Student: The target is a substrate-binding periplasmic protein from Chitinibacter: MKRFALLCAMLWFYVAFAAPVRAAPLTVVLPEVIPHAFLAPDGRQMGIYLDVLNAVAKESGIALRYQIVPFARVVRMLNDGETDLALVNRDAVNPAQASALGAIYQLDLVLWPARGARWQSLSELAGKDVGRLRGGCQPLLQKTQPKFNEVNNFDQGVRMLDVGRLDALCGSRDVILYAIWRSGLPGLATLTPLPLTTTPVVLMANPKVNSALQQRLATAVAKVMAGPTLLQAKARFGLH

The starting design is an 80-residue minibinder: SALLSALLSNDEIRRLFQAAEARAKRRGDDAAIKRLSRAWSDYFGSLNFFGGSDDDDDDVDPDEHREALVDLIFSVLQSS

Backbone model:
């Protein structure tokens, strides 16, 4: 009786203290880009990247936590091993420091024209006023030698384009288009931009992440990207 | 040098970086490995093709970061 009661009490004590350990979420570092990954006015994390990654988390059964930071910090944190996962272009990754799990987005870099302009080649931009963010489009346009005009953000950039202070605005097609719509400038939205290049945005993993978790995430990325999630996420922000 | 930096593509810089990193690893030069990793991140992190917010703490032109990375790569490749 007393020995059995002690064994039952010890078993109850063990069960109470041996509660299942939930897997800690993997941290994903994301570049701050509207409408891809940003803080809403109320402080909520949102954007196209989060919609896609939430579907990846659901499909894989792996919990994700997001940290939205400037792009330079994403690259540094990934290469220094300070995050589990990151969204970044493959070109920015030291292959020894990270593994690719799959592309979740395509960035189309373009020159968006002012009204009445239709650029058909880069050479036509020589000496023209081209708007860009700092560091934006630098390798793509260095040979052309436009007059770069640094803008603080794309909202400013599209307004300068609309009033004729810029001949072109260089950046991601979807980011520029979203800024045009947010600024109420539909006449710019119908113009045809000059394409420069396309680059994938890839979910990258720190090598320290368990290889079985990496495989589950890669499989989930492939499945999510075969379905409608990206198109639905883009449509939520008026993109296609 | 600025001229050498301007003549190399990003793919060529990547290949040279991997060679410099391998050489530093063979020599056990942990300080060089750390400097190479930081210079890589400084350059590629400065390329804001994607239209995101920039890091307010970094006013350095991407071309200066590129030159620093290239100079470090060749310094490591040429070390005895």
């Amino acid at each position: 009786m007393k020995r059995f009661a002690l064994l039952c009490a010890m078993l109850w004590f063990y069960v109470a203290f041996a509660a299942p350990v939930r897997a800690a979420p993997l941290t994903v570092v994301l570049p701050e880009v509207i409408p891809h990954a940003f803080l809403a006015p109320d402080g909520r994390q949102m954007g196209i990247y989060l919609d896609v990654l939430n579907a990846v988390a659901k499909e894989s059964g792996i919990a994700l936590r997001y940290q939205i930071v400037p792009f330079a910090r994403v690259v540094r944190m990934l290469n220094d091993g300070e995050t589990d996962l990151a969204l970044v272009n493959r070109d920015a990754v030291n292959p020894a420091q990270a593994s690719a799990l799959g592309a979740i987005y395509q960035l189309d870099l373009v020159l968006w024209p002012a009204r009445g302009a239709r650029w058909q080649s880069l050479s036509e931009l020589a000496g023209k006023d081209v708007g860009r963010l700092r560091g934006g489009c630098q390798p793509l346009l260095q040979k052309t030698q436009p007059k770069f005009n640094e803008v603080n953000n794309f909202d400013q950039g599209v307004r300068m384009l609309d009033v004729g202070r810029l001949d072109a605005l260089c950046g991601s097609r979807d980011v520029i288009l979203y800024a045009i719509w947010r600024s109420g400038l539909p006449g710019l939205a119908t113009l045809t931009p000059l394409p420069l290049t396309t680059t994938p945005v890839v979910l990258m993993a720190n090598p320290k992440v368990n290889s079985a978790l990496q495989q589950r995430l890669a499989t989930a990325v492939a499945k999510v990207m075969a379905g409608p999630t990206l198109l639905q996420a883009k449509a939520r922000f008026g993109l296609h | 040098s600025a001229l050498l930096s301007a003549l190399l593509s990003n793919d060529e810089i990547r290949r040279l970086f991997q060679a410099a990193e391998a050489r530093a690893k063979r020599r056990g030069d942990d300080a060089a490995i750390k400097r190479l990793s930081r210079a890589w991140s400084d350059y590629f992190g400065s390329l804001n093709f994607f239209g995101g917010s920039d890091d307010d703490d970094d006013d350095v032109d991407p071309d200066e970061h590129r030159e620093a990375l290239v100079d470090l790569i060749f310094s490591v490749l040429q070390s005895s």

Where do they meet?

Tutor: Binder helices 2 and 3 face the target's D91 to N94 stretch, with helix 3 also reaching R76 and N79. The following binder loop lies against the target's E32, F71, L107 and the region around R134 and G135. Every structure and outcome here is a computed prediction, untested by experiment.

Student: What does F50→D do to binding?

Tutor: Nothing notable; predicted binding holds steady. The binder's loop phenylalanine rests against target F71, N89 and L107, whereas aspartate meets V33 instead. Binder E21 also loses its hydrogen bond to target N94. The contacts don't explain why these losses cost so little. The starting design remains the running best.

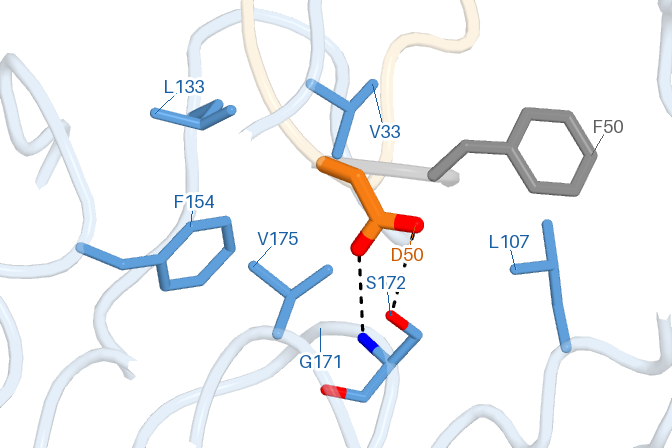
F50→D near target V33, L107 and F154, with the old side chain gray, the new one orange and target residues blue. These views use one predicted model apiece and draw its polar contacts as dashes; the text goes by what most predictions agree on, which may be fewer bonds.

Student: Does F44→M/D55→P favour or disfavour binding?

Tutor: Neither, in the prediction, so it isn't kept. On helix 3, methionine covers target A92 as phenylalanine did. In the loop, proline gives up the aspartate's salt bridge to target R73, suggesting that bridge is dispensable, although the swaps could offset each other.

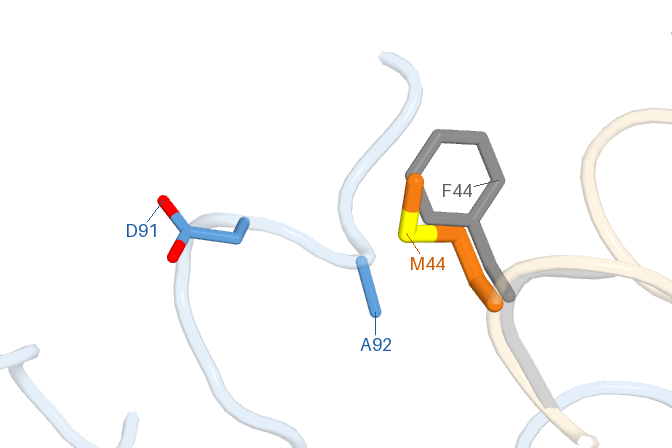
F44→M beside target D91 and A92.

Student: Could W40→F/F44→M cost the binder some of its grip?

Tutor: No, the predicted grip tightens, and this mutant becomes the running best. Phenylalanine on helix 3 keeps tryptophan's contacts with target A92, V93 and N94, though it cannot donate the hydrogen bond to A92's backbone. M44 stays against A92, and binder R14 gains a hydrogen bond to target V93's backbone. Perhaps the smaller ring lets the helices settle better, but neither swap appears alone, so the credit belongs to the pair.

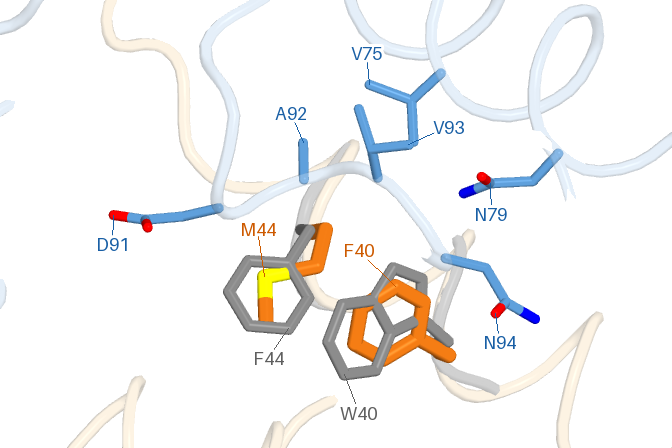
W40→F/F44→M near target A92, V93 and N94.

Student: How should S37→N rank against the running best?

Tutor: Above it in predicted binding, so it is carried forward. The helix 3 serine only grazes target N79 and D80. Asparagine lies against N79 and hydrogen-bonds to its backbone, as well as to target D80 and N94. Its amide reaches further and can both donate and accept hydrogen bonds, which probably suits this polar patch and outweighs a lost backbone bond between binder V60 and target R134.

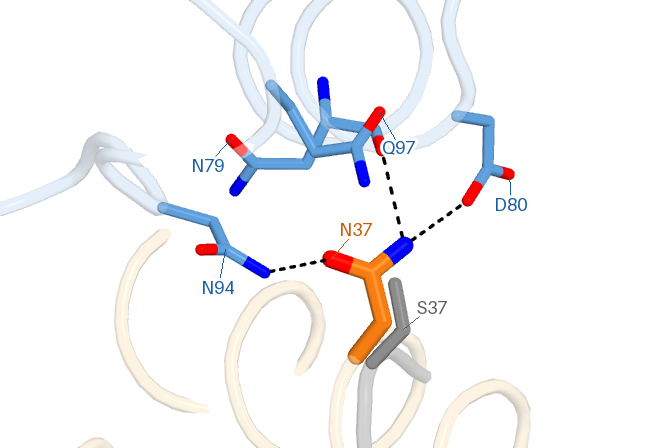
S37→N among target N79, D80, N94 and Q97.

Student: Would L47→Q/D54→G be a gain or a loss?

Tutor: A predicted loss, so both swaps are dropped. Loop position 47 only skims the target near G135 with either side chain. Glycine at 54 removes a salt bridge to target R134 and adds backbone freedom. That is a plausible cause, but the glutamine may contribute too.

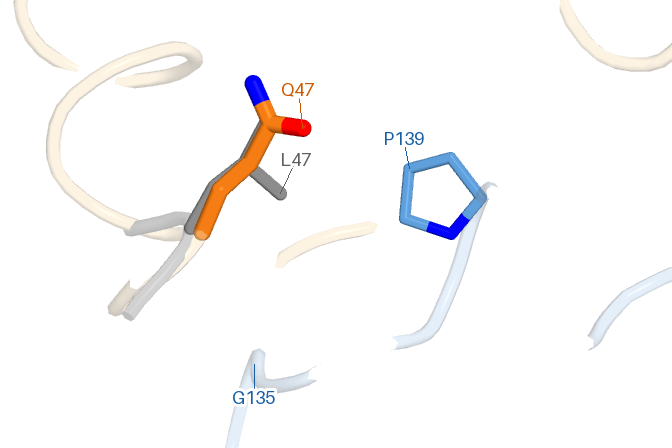
L47→Q beside target G135 and P139.

Student: What does F49→M do to binding?

Tutor: Computed binding stays about the same, and F49 is retained. This loop phenylalanine brushes target N89, L107 and L109, while flexible methionine fits more closely against F71, N89 and L109. Meanwhile, binder N48 loses its backbone hydrogen bond to target G135, so the changes may cancel.

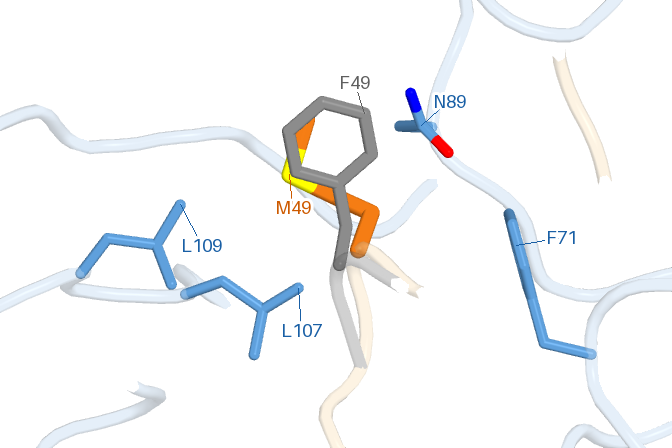
F49→M among target F71, N89, L107 and L109.

Student: Does R14→Q/N37→Q favour or disfavour binding?

Tutor: It disfavours binding in the model and is set aside. On helix 2, arginine lies against target D91 and hydrogen-bonds to its backbone; glutamine bonds to V93's backbone instead. At 37, glutamine loses asparagine's hydrogen bonds and only grazes target N94 and Q97, perhaps because the extra carbon misplaces the amide. Binder D63 also loses its bond to target Q138. Either swap could be responsible.

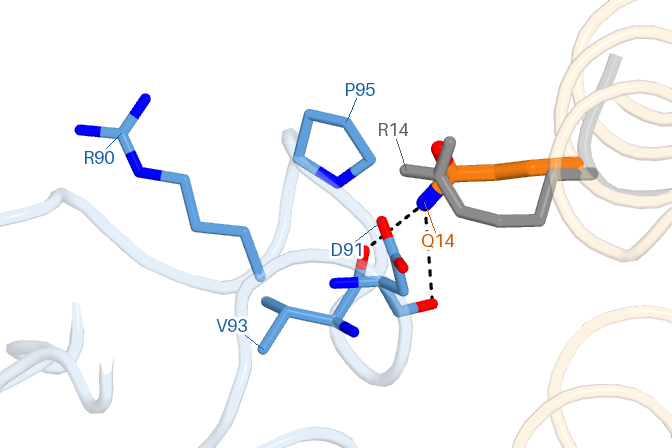
R14→Q near target R90, D91, V93 and P95.

Student: Could L47→Q/F50→D cost the binder some of its grip?

Tutor: Yes, the predicted grip loosens greatly, and neither swap stays. In the running best, F50 sits in a largely hydrophobic pocket of target P31, Y49, F71, V88, L107 and V201. Aspartate keeps only L107, and a charge is poorly suited to such surroundings. Q47 makes only light contacts, while binder N37 loses its hold on target N79 and D80. F50→D is tolerated in the starting design, where the ring is less enclosed, so it may matter more once the pocket is filled. L47→Q, however, could share the blame.

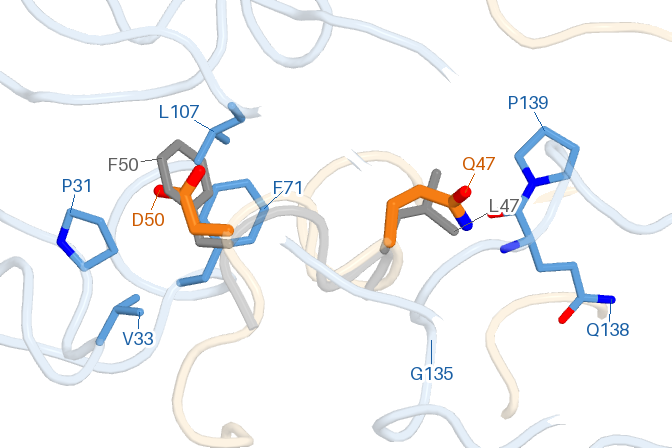
L47→Q/F50→D near target P31, F71, L107, G135 and P139.

Student: How should E21→F/F49→M rank against the running best?

Tutor: Level with it in the prediction, so nothing is adopted. On helix 2, position 21 trades a hydrogen bond to target N94 for nonpolar contact with A96. M49 leans on target N89, and binder N48 again loses its bond to G135. Since F49→M alone is also neutral, position 21 seems to accept either chemistry.

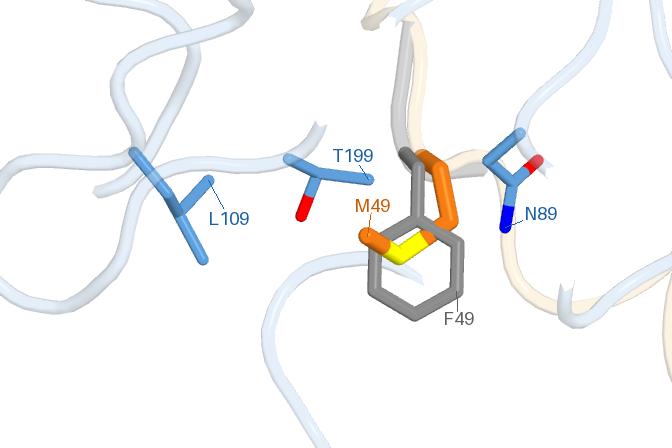
F49→M near target N89, L109 and T199.

Student: Would R26→A be a gain or a loss?

Tutor: Neither, as modelled, and R26 stays. Neither side chain at this helix 2 position has lasting contact with the target. Binder F49 and F50 shift their contacts, but to no evident net effect.

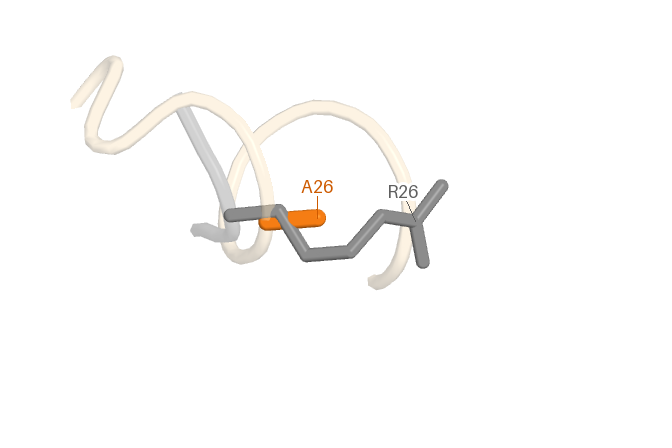
R26→A, with no target residue close enough to be drawn.

Student: What does N48→G/D58→S do to binding?

Tutor: It sharply weakens predicted binding, so the running best stands. In the loop, serine preserves position 58's backbone hydrogen bond to target R134, though it removes a negative charge. Glycine loses N48's contact with target L133 and its backbone bond to G135, and binder F50 slips from target Y49, V88 and V201. The G135 bond also vanishes in neutral mutants, so it is unlikely to be the whole explanation. A more flexible loop may unseat F50, but the swaps aren't separated.

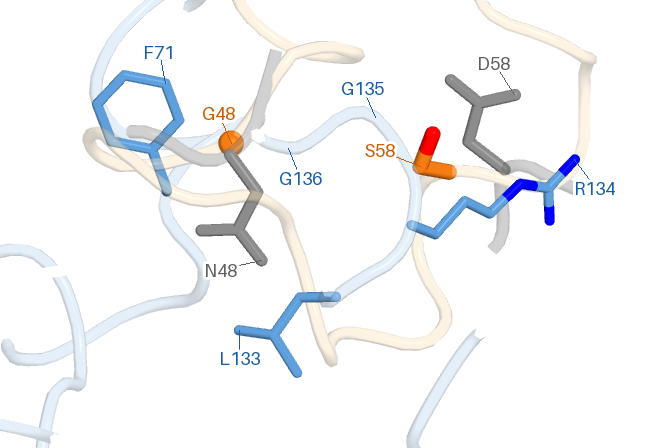
N48→G/D58→S near target F71, L133, R134 and G135.

Student: Does S53→Q favour or disfavour binding?

Tutor: It is predicted to do neither and isn't kept. The loop serine hydrogen-bonds to target E32 through both backbone and side chain, whereas glutamine merely brushes E32 and nearby residues. Binder F49 gains contact with target F71 and N89, which may compensate.

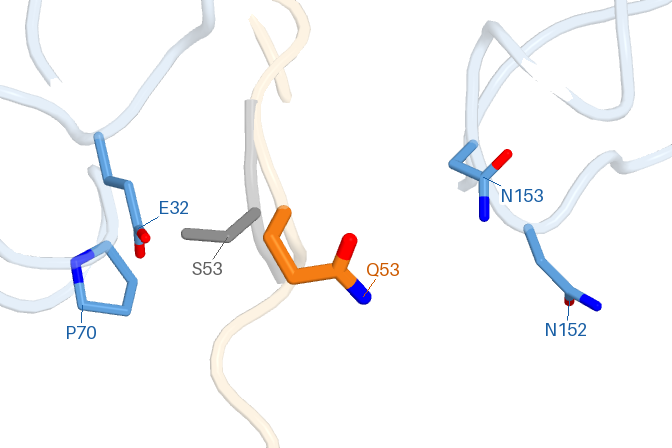
S53→Q near target E32, P70, N152 and N153.

Student: Could N37→K cost the binder some of its grip?

Tutor: Yes, the modelled grip loosens, so N37 stays. Lysine might look like a partner for target D80, but it only skims N94 and Q97, and the hydrogen bonds to N79, D80 and N94 disappear. This single swap supports a need for the right reach: serine seems too short, glutamine and lysine too long.

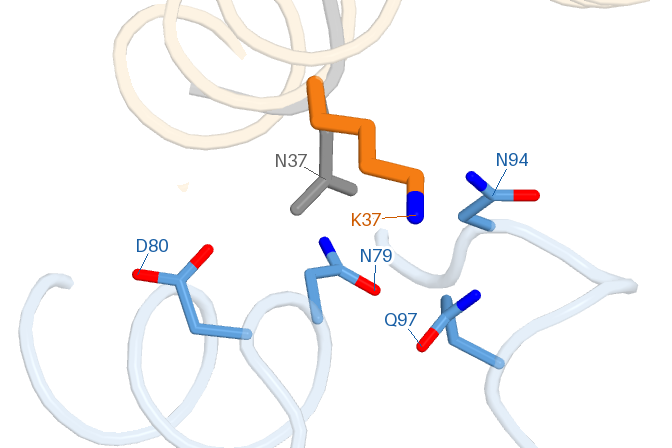
N37→K near target N79, D80, N94 and Q97.

Student: How should F49→M/S53→Q rank against the running best?

Tutor: About level in predicted binding, as each swap is alone, so neither is carried forward. M49 nestles against target F71 and N89. Q53 loses serine's side-chain bond to target E32, but here keeps the backbone bond and rests against that residue. Both loop positions appear to have some latitude.

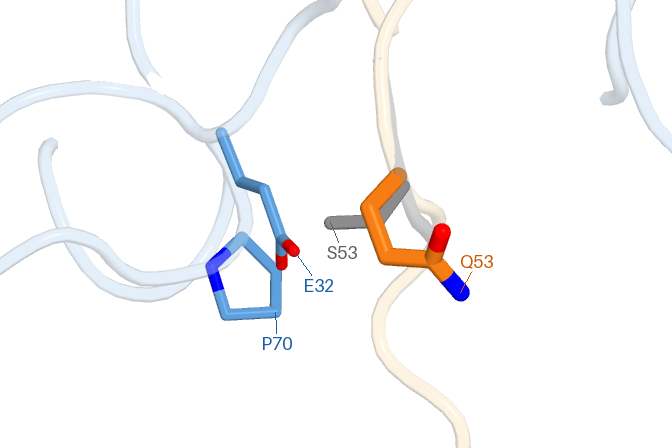
S53→Q beside target E32 and P70.

Student: Would G52→K/D59→H be a gain or a loss?

Tutor: A computed loss, and the mutant is dropped. Lysine, like glycine, only brushes target E32 and L133, while histidine loses position 59's backbone hydrogen bond to target R134. Binder N48 loses its G135 bond, and F50 moves from target Y49 and V88 toward V33 and N89. The loop may need glycine's freedom to turn, or an acid near R134; this pair cannot tell us which.

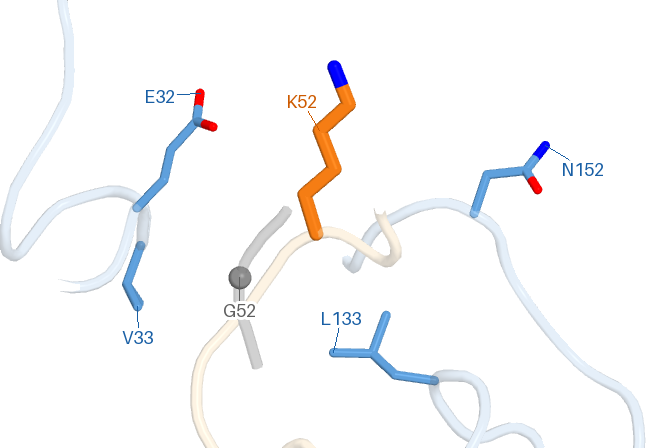
G52→K near target E32, V33, L133 and N152.

Student: Which design is best overall?

Tutor: The one carrying S37→N/W40→F/F44→M. It is predicted to bind far better than the start, with a confidently modelled interface: SALLSALLSNDEIRRLFQAAEARAKRRGDDAAIKRLNRAFSDYMGSLNFFGGSDDDDDDVDPDEHREALVDLIFSVLQSS

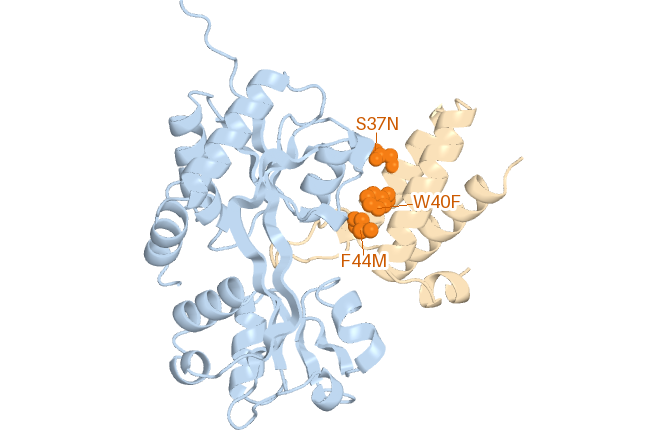
The final complex, with the target pale blue, the binder pale orange and side chains that differ from the start as orange spheres.

Student: So what does this target want from a binder?

Tutor: The predictions favour asparagine at binder position 37, bridging target N79, D80 and N94, and the hydrophobic pair F40 and M44 over the target's A92 to N94 stretch. They also favour a loop that seats F50 in the pocket around target F71, V88 and L107.

With less certainty, since the evidence comes from paired swaps, they favour keeping binder R14 by target D91, N48 by L133 and G135, glycine at 52, and aspartates at 54, 58 and 59 near R134. Binder positions 21, 26, 49 and 53 tolerate the swaps tried without predicted gain. The changes to avoid are longer side chains at 37, a charge in the occupied hydrophobic pocket, and loop swaps that displace F50 or give up contacts with target R134.